Antibody variants against a Psychroflexus YceI-like protein

The target is a lipid/polyisoprenoid-binding YceI-like domain-containing protein from Psychroflexus.

Target sequence: MTIGLALQAQEKFNFTNHKILIEGTSNIHDWEMEVEEADGFIEMKMENDKLNISNISLTIPIKSMKSGKGKMDSNTYEALKEEKNPNITFSFLEATQLEKTGNFTYTANLKGNLSIAGNTQVVSIPVEIDNNQTSLVANYTITMTDFGVDPPTAMFGTIKTGDAVNINFNLNYNKQ

Starting Fv, with heavy (H:) and light (L:) chains each numbered sequentially: VH: QVQLQQPGTDLVKPGASVKLSCKASGYPVNISALHWVKQRPGQGLEWIGNIFFSDGETNQNEKFKNKATLTVDKSSSTAYMHLSSLTSEDSAVYYCAINGTYNFYWGQGTTLTVSS VL: DIVMTQSQKFMSTSVGDRVSVTCKASQNIGSNLAWYQQKPGQSPKALIYSASSRASGVPDRFTGSGSGTDFTLTISDVQSEDLTEYFCEQYYSLPLTFGGGTKLEIK

Co-folded model of the target and the binder:
């Protein structure tokens, strides 16, 4: 009987590259912000072609969110109460509906605590994982008011931002 | 490949009502707004209003406040404009449009003719 | 409402020429201006947004310039398919408003 084979540990993979887009609309036109900094990791292992995910963490500094328009950026930071809440964070609770979809590809729902502007909501984010490309991809829509965030306005309230915001995640990971 | 699909023509009698449609595909409409624009021959373009797909909130040009009612069906990615009490002045091409971050997309337009 | 004025309704040009279409806003709109091309029987096609940014798939010969109240669409090396109508739109505030249009014709 081989004891060593029964005690394989989860491996930690740091997110080394990211493309994270935050997309929304207003009563005038659609807008986009790109996240310039993000830190995090995924802990997972492979057993007999089955993926097991034990942890995921992602931290996004609010000041790293850029639209290319300094006024829009500063309005966003104020709306997200950045001075007291400098980061958006995701903390893993569990993975559900984990299914293999190809030789190196999987889908799952990542349940976790999403914290924005000092408010935390439990969310379930559908993800696609490709262990050949070492990528995790997600597309998820939030409602700002669910996190106590009033959508930003401009021009004395005549320009109003839509409440629904989509976050597109493209993350790469590597062993640490 | 963004597409905004509109019926090509509609013919209606004065005093009637009509419901024009615009179905979006190839675009994330759940986080977008849909705009309606009127073009009469020789008279240029007039913005009628817009509607958020996510919650149905509207912004309308005051000129059209009592003429047009905007709605959406999120499940079909379709926007509707209801025009009431039709007169010959409502004969026009009606476009739907999305003002995207990096491009502004237009439907092909519905030509509405109000004729007795 | 912000009034958008295209003072020239018609302009004559030749294939290969450089032509400039102008648009004036009744108040400062910053760079919140778009240019459209519309061929007969077709919907508008966006050429320029944010006063000077080309929309995807628009040839390099179309350039936008200006800010504030005075804006210009320049077409270099005019092609025969460019001999159609152009109009501007402000999207600084609601209601959105459009210029009256400028038709480019062969000289």
């Amino acid at each position: 009987m081989t004891i060593g084979l029964a005690l394989q540990a989860q491996e930690k993979f740091n997110f080394t590259n990211h493309k994270i887009l935050i997309e929304g609309t207003s009563n005038i036109h659609d807008w986009e912000m790109e996240v310039e900094e993000a830190d995090g990791f995924i802990e997972m292992k492979m057993e007999n072609d089955k993926l097991n995910i034990s942890n995921i963490s992602l931290t996004i500094p609010i000041k790293s969110m850029k639209s290319g328009k300094g006024k829009m950026d500063s309005n966003t930071y104020e709306a997200l109460k950045e001075e007291k809440n400098p980061n958006i964070t995701f903390s893993f609770l569990e993975a559900t509906q984990l299914e293999k979809t190809g030789n190196f590809t999987y889908t799952a729902n990542l349940k976790g605590n999403l914290s924005i502007a000092g408010n935390t909501q439990v969310v379930s984010i559908p993800v696609e994982i490709d262990n050949n490309q070492t990528s995790l991809v997600a597309n998820y829509t939030i409602t700002m008011t669910d996190f106590g965030v009033d959508p930003p306005t401009a021009m004395f309230g005549t320009i109003k931002t839509g409440d629904a915001v989509n976050i597109n995640f493209n993350l790469n990971y590597n062993k640490q | 490949q963004v597409q905004l699909q509109q019926p090509g023509t509609d013919l209606v009698k004065p005093g009637a009502s009509v419901k024009l449609s615009c179905k979006a595909s190839g675009y994330p409409v759940n986080i977008s707004a849909l705009h309606w624009v009127k073009q009469r021959p020789g008279q240029g373009l007039e913005w009628i209003g817009n509607i958020f797909f996510s919650d149905g909130e509207t912004n309308q040009n005051e000129k059209f406040k009592n003429k047009a009612t905007l709605t959406v069906d999120k499940s079909s990615s379709t926007a509707y404009m209801h025009l009431s009490s039709l007169t010959s002045e409502d004969s026009a091409v009606y476009y739907c449009a999305i003002n995207g971050t990096y491009n502004f997309y237009w439907g092909q337009g519905t030509t509405l003719t109000v004729s007795s | 409402d912000i009034v958008m004025t295209q003072s020239q309704k018609f302009m004559s040009t030749s294939v290969g020429d450089r032509v400039s279409v102008t648009c004036k806003a009744s108040q400062n709109i910053g760079s919140n201006l778009a240019w459209y091309q519309q061929k007969p029987g077709q919907s508008p096609k966006a050429l320029i947004y944010s006063a000077s940014s080309r929309a995807s798939g628009v040839p390099d010969r179309f350039t936008g310039s200006g800010s504030g109240t005075d804006f210009t669409l320049t077409i270099s090396d005019v092609q025969s398919e460019d001999l159609t109508e152009y109009f501007c739109e402000q999207y600084y505030s609601l209601p959105l408003t459009f210029g009256g249009g400028t038709k480019l014709e062969i000289k």

All structures and binding outcomes here are computational predictions, and none has been measured.

1. What happens when the starting design receives S to F at position H:54 and S to Q at position L:93? Result: The pair is predicted to improve binding and becomes the current lead. In CDR-H2, H:S54 only grazes target A164, whereas phenylalanine rests against both T143 and A164, plausibly burying more strand surface. CDR-L3 position L:93 stays marginal to target I28, and H:I31 loses target V165. The contacts point to the ring, but neither mutation is tested alone.

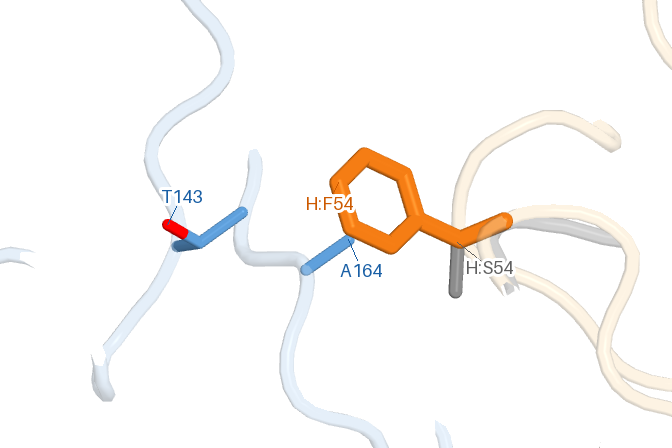
S to F at H:54 near target T143 and A164, with the old side chain gray, the new one orange and target residues blue. Here and below, any dashes link polar atoms that lie close in one sampled model; the text goes by what most predictions agree on, which may be fewer bonds.

2. How does T to S at position H:101, in CDR-H3, affect the current lead? Result: It is predicted to be strongly deleterious. Threonine hydrogen-bonds to the backbone of target D30 and W31 and lies against W31. The variant has no reliable pose, but since serine keeps the hydroxyl, the missing methyl's nonpolar contact may be what matters.

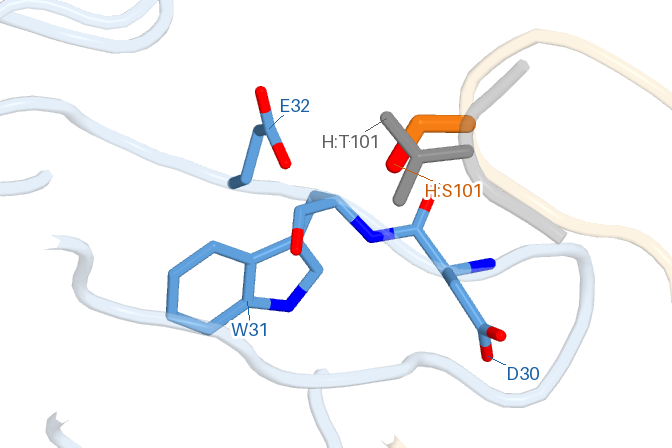
T to S at H:101 near target D30, W31 and E32.

3. What follows from S to A at position H:32, in CDR-H1? Result: The variant is predicted to bind more weakly than the current lead. Alanine cannot make serine's hydrogen bond to target D30 and only skims T25 and D30. H:I31 regains target V165, but this apparently fails to repay the loss of a partner for the carboxylate.

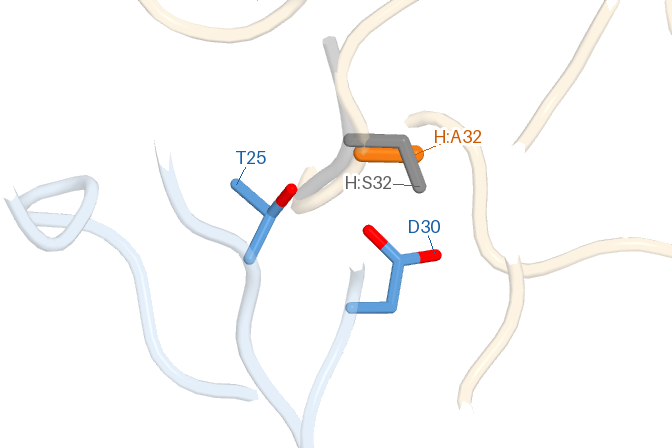
S to A at H:32 near target T25 and D30.

4. What about combining S to N at position H:32, N to G at position H:50 and Y to G at position H:102? Result: Together they are predicted to impair binding severely. The original residues hydrogen-bond to target D30, the N27 backbone and E32, respectively. Glycine cannot replace those side-chain bonds, but the modelled pose is uncertain and no single mutation can be blamed.

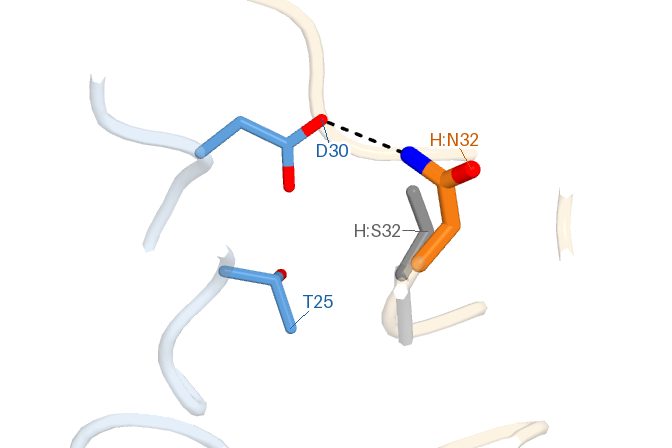
S to N at H:32 near target T25 and D30.

5. How does the current lead respond to I to P at position H:31, S to Y at position H:32 and H to N at position H:35? Result: Much weaker binding is predicted, with no dependable pose. In the lead, H:I31 contacts target E23, A164 and N166, H:S32 bonds to D30, and H:H35 touches I28 and bonds to its backbone. Proline could distort CDR-H1 and tyrosine could crowd it, though their effects cannot be separated.

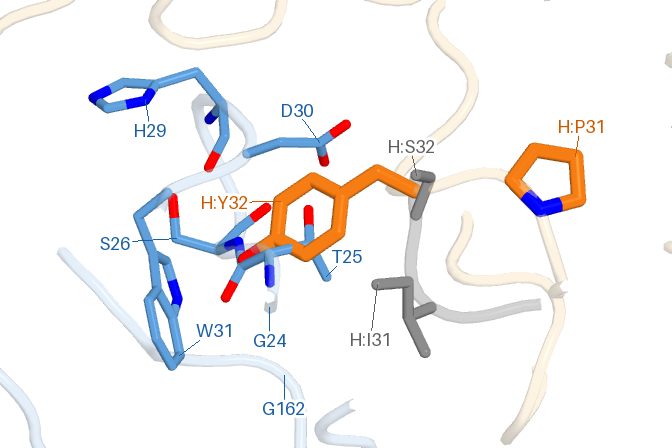
I to P at H:31 and S to Y at H:32, overlaid on the earlier pose near target G24, T25 and D30.

6. What is the effect of I to H at position H:98 with Y to R at position L:91? Result: The combination is predicted to be highly deleterious. Histidine turns a glancing contact with target D30 into a hydrogen bond. However, arginine barely reaches target I28, where tyrosine nestles against I28 and H29, and H:F52 loses target G162. Lost aromatic packing may outweigh the new bond, or histidine may itself fit poorly.

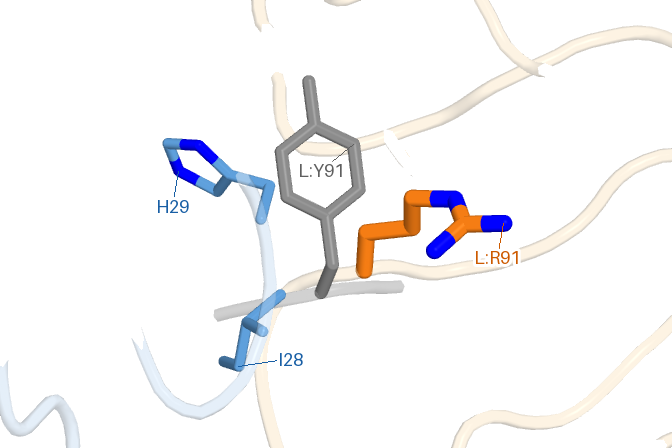
Y to R at L:91 near target I28 and H29.

7. What comes of S to K at position H:32, F to R at position H:52 and L to F at position L:96? Result: This variant is predicted to bind far more weakly, and its placement is unreliable. It replaces the serine bonded to target D30, the ring covering target T25, S26, N27 and G162, and a leucine at the edge of target I28. Two long, charged side chains may be hard to accommodate, but the cause is unresolved.

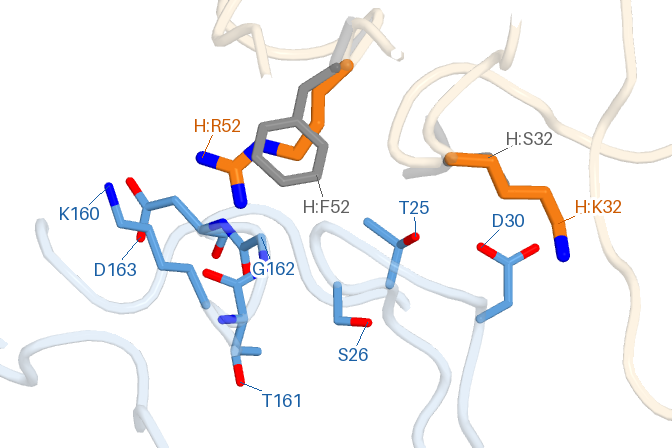
F to R at H:52 and S to K at H:32, overlaid on the earlier pose near target T25, S26, D30 and G162.

8. How do F to Y at position H:52, T to F at position H:101 and L to T at position L:94 fare together? Result: They are predicted to impair binding. H:Y52 gains a hydrogen bond to the target N27 backbone but loses G162. H:F101 lies against target W31 and E32 without threonine's backbone bonds. H:H35 stops packing against target I28, and L:T94 only brushes N27 and I28, which leucine covers. These losses probably exceed the gains.

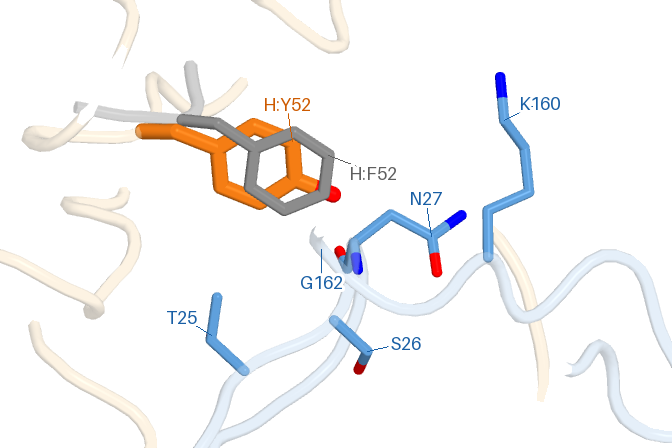
F to Y at H:52 near target T25, S26, N27 and G162.

9. What does Y to H at position H:27, in CDR-H1, do? Result: It is predicted to be beneficial, and this variant becomes the current lead. Tyrosine touches and hydrogen-bonds to target D30, whereas histidine lies against E23 and bonds to E23 and N166. H:P28 also gains target E23 and H:F54 gains T141, while H:I31 loses N166. The compact, polar ring seems to suit these polar strand residues.

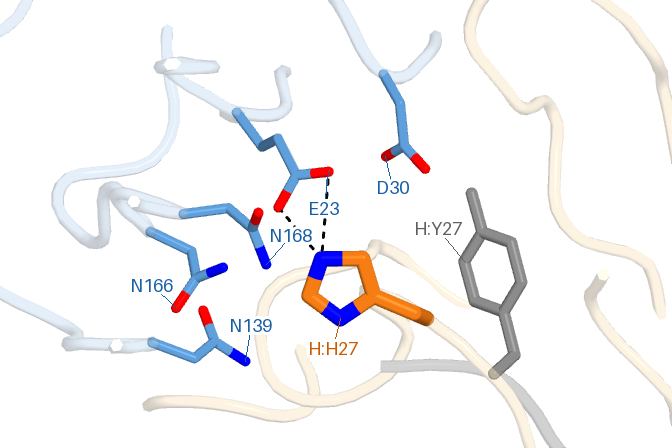
Y to H at H:27 near target E23, D30 and N166.

10. How does G to D at position H:100, in CDR-H3, affect the current lead? Result: The prediction is much weaker binding, without a trustworthy pose. Glycine sits just within reach of target D30, so aspartate might bring two negative charges together. It could also strain a loop that relies on glycine's flexibility.

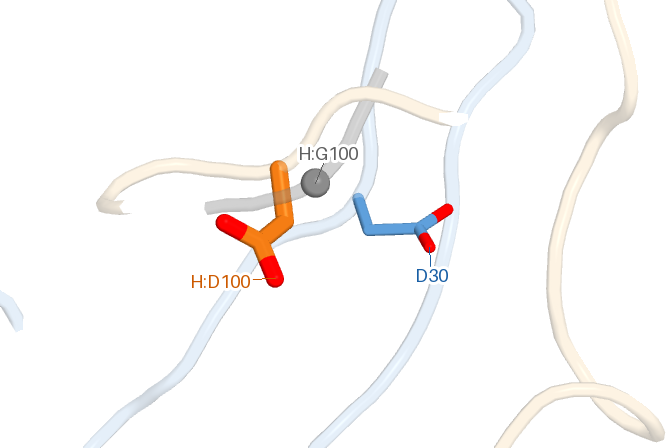
G to D at H:100 near target D30.

11. What happens with F to Y at position H:54? Result: The mutation is predicted to be neutral, and the current lead stands. Both rings cover target T141, T143 and A164. The added hydroxyl finds no hydrogen bond to the target, suggesting that the ring supplies the useful contact.

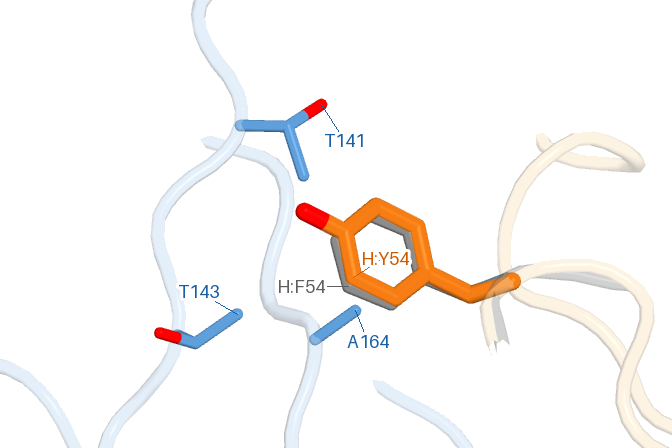
F to Y at H:54 near target T141, T143 and A164.

12. And L to I at position L:96, in CDR-L3? Result: It is predicted to impair binding greatly. Isoleucine makes fuller contact with target I28 than leucine does, while H:H27 loses its packing against target E23. These small shifts do not explain so large a penalty.

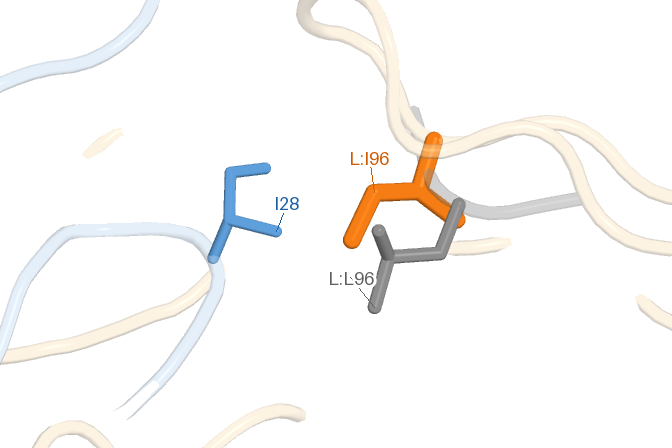
L to I at L:96 near target I28.

13. What follows from S to K at position H:32, T to W at position H:101 and Y to V at position L:92? Result: The set is predicted to be strongly deleterious, and no credible pose emerges. The replaced residues contact target D30, the D30–W31 segment and M155, respectively. Crowding near D30 is plausible, but valine's smaller reach toward M155 could also contribute.

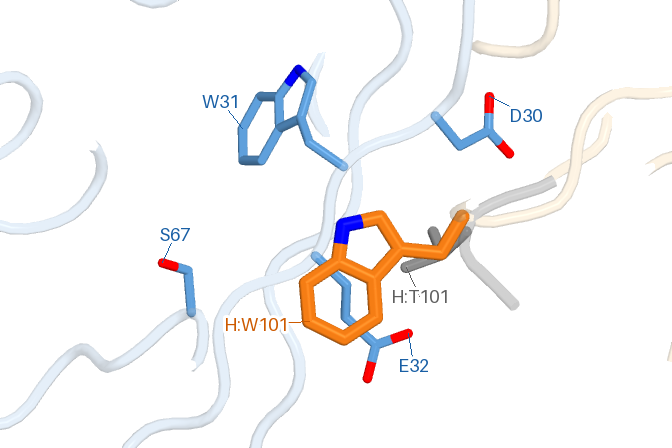
T to W at H:101 near target D30, W31 and E32.

14. How does the current lead fare with N to I at position H:59 and Y to F at position H:102? Result: Binding is predicted to stay about the same, so neither mutation is kept. Isoleucine, like asparagine, only grazes target N27, adding a faint contact with T158. Phenylalanine stays against target E32 but loses tyrosine's hydrogen bond, while H:N50 gains packing against target N27. That bond may be dispensable, or the changes may cancel.

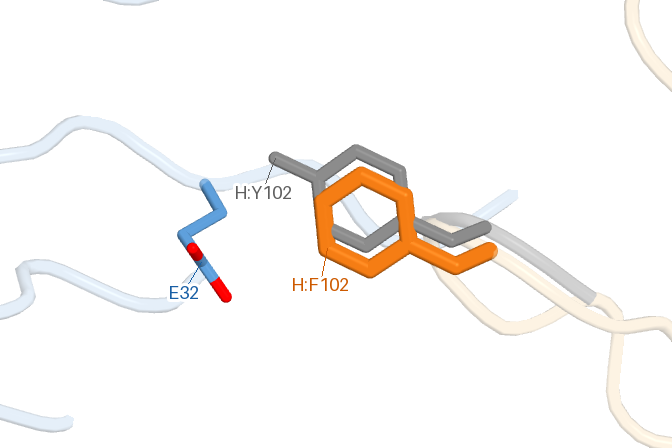
Y to F at H:102 near target E32.

15. What is the effect of N to W at position H:30, F to L at position H:52 and F to W at position H:54? Result: The variant is predicted to bind more tightly and becomes the current lead. H:W30 retains a hydrogen bond to target T141 and adds packing against N166, which H:H27 no longer bonds to. H:L52 keeps only target T25, giving up S26, N27 and G162, and H:W54 still covers T141, T143 and A164. Broader rings may bury the strands better, but the credit belongs to the set.

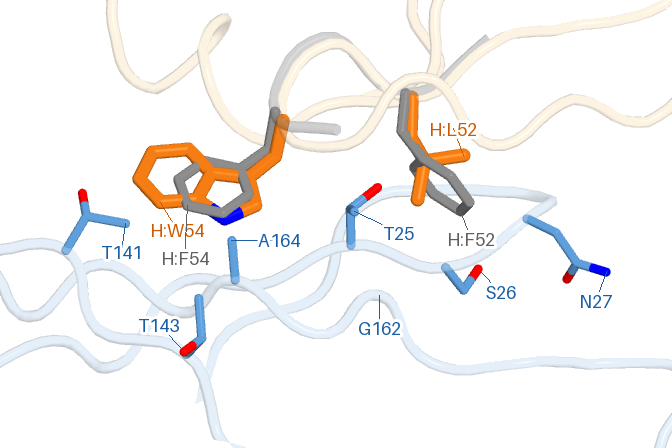
F to L at H:52 and F to W at H:54 near target T25, T141, T143 and A164.

Variant 15 is the best overall, with a confidently modelled interface and much tighter predicted binding than the start. It carries H:H27, H:W30, H:L52, H:W54 and L:Q93.

Final sequence: VH: QVQLQQPGTDLVKPGASVKLSCKASGHPVWISALHWVKQRPGQGLEWIGNILFWDGETNQNEKFKNKATLTVDKSSSTAYMHLSSLTSEDSAVYYCAINGTYNFYWGQGTTLTVSS VL: DIVMTQSQKFMSTSVGDRVSVTCKASQNIGSNLAWYQQKPGQSPKALIYSASSRASGVPDRFTGSGSGTDFTLTISDVQSEDLTEYFCEQYYQLPLTFGGGTKLEIK

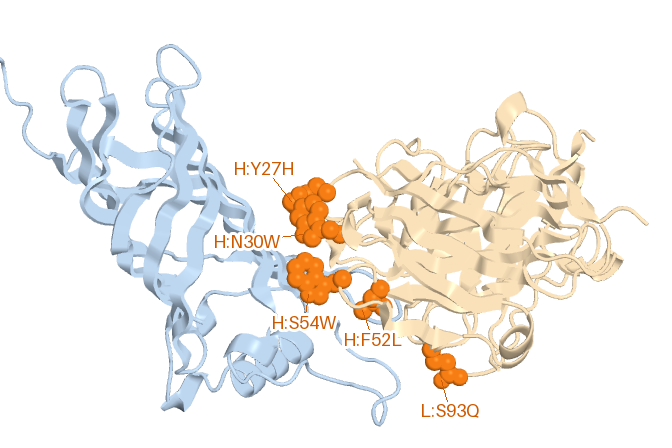
The final complex, with the target pale blue, the binder pale orange and side chains that differ from the start as orange spheres.

What does this target want from a binder? Around target D30 and W31, the predictions favor a small hydrogen-bonding serine at H:32, glycine at H:100 and threonine at H:101, with an aromatic at H:102 against E32. The target's N27–H29 loop is held by backbone hydrogen bonds from H:H35, H:N50 and H:N99 and by packing from L:Y91 and L:L94, while L:Y92 meets M155.

On the target strands, the predictions favor histidine at H:27 facing E23 and an aromatic at H:54 over T141, T143 and A164. Tryptophan at H:30 and leucine at H:52 are supported only together with H:W54.

The predictions argue against removing the H:32 hydroxyl or the H:101 methyl, placing aspartate at H:100, or using isoleucine at L:96. Larger residues at H:32 and arginine at H:52 or L:91 are also suspect, though they appear only in combinations.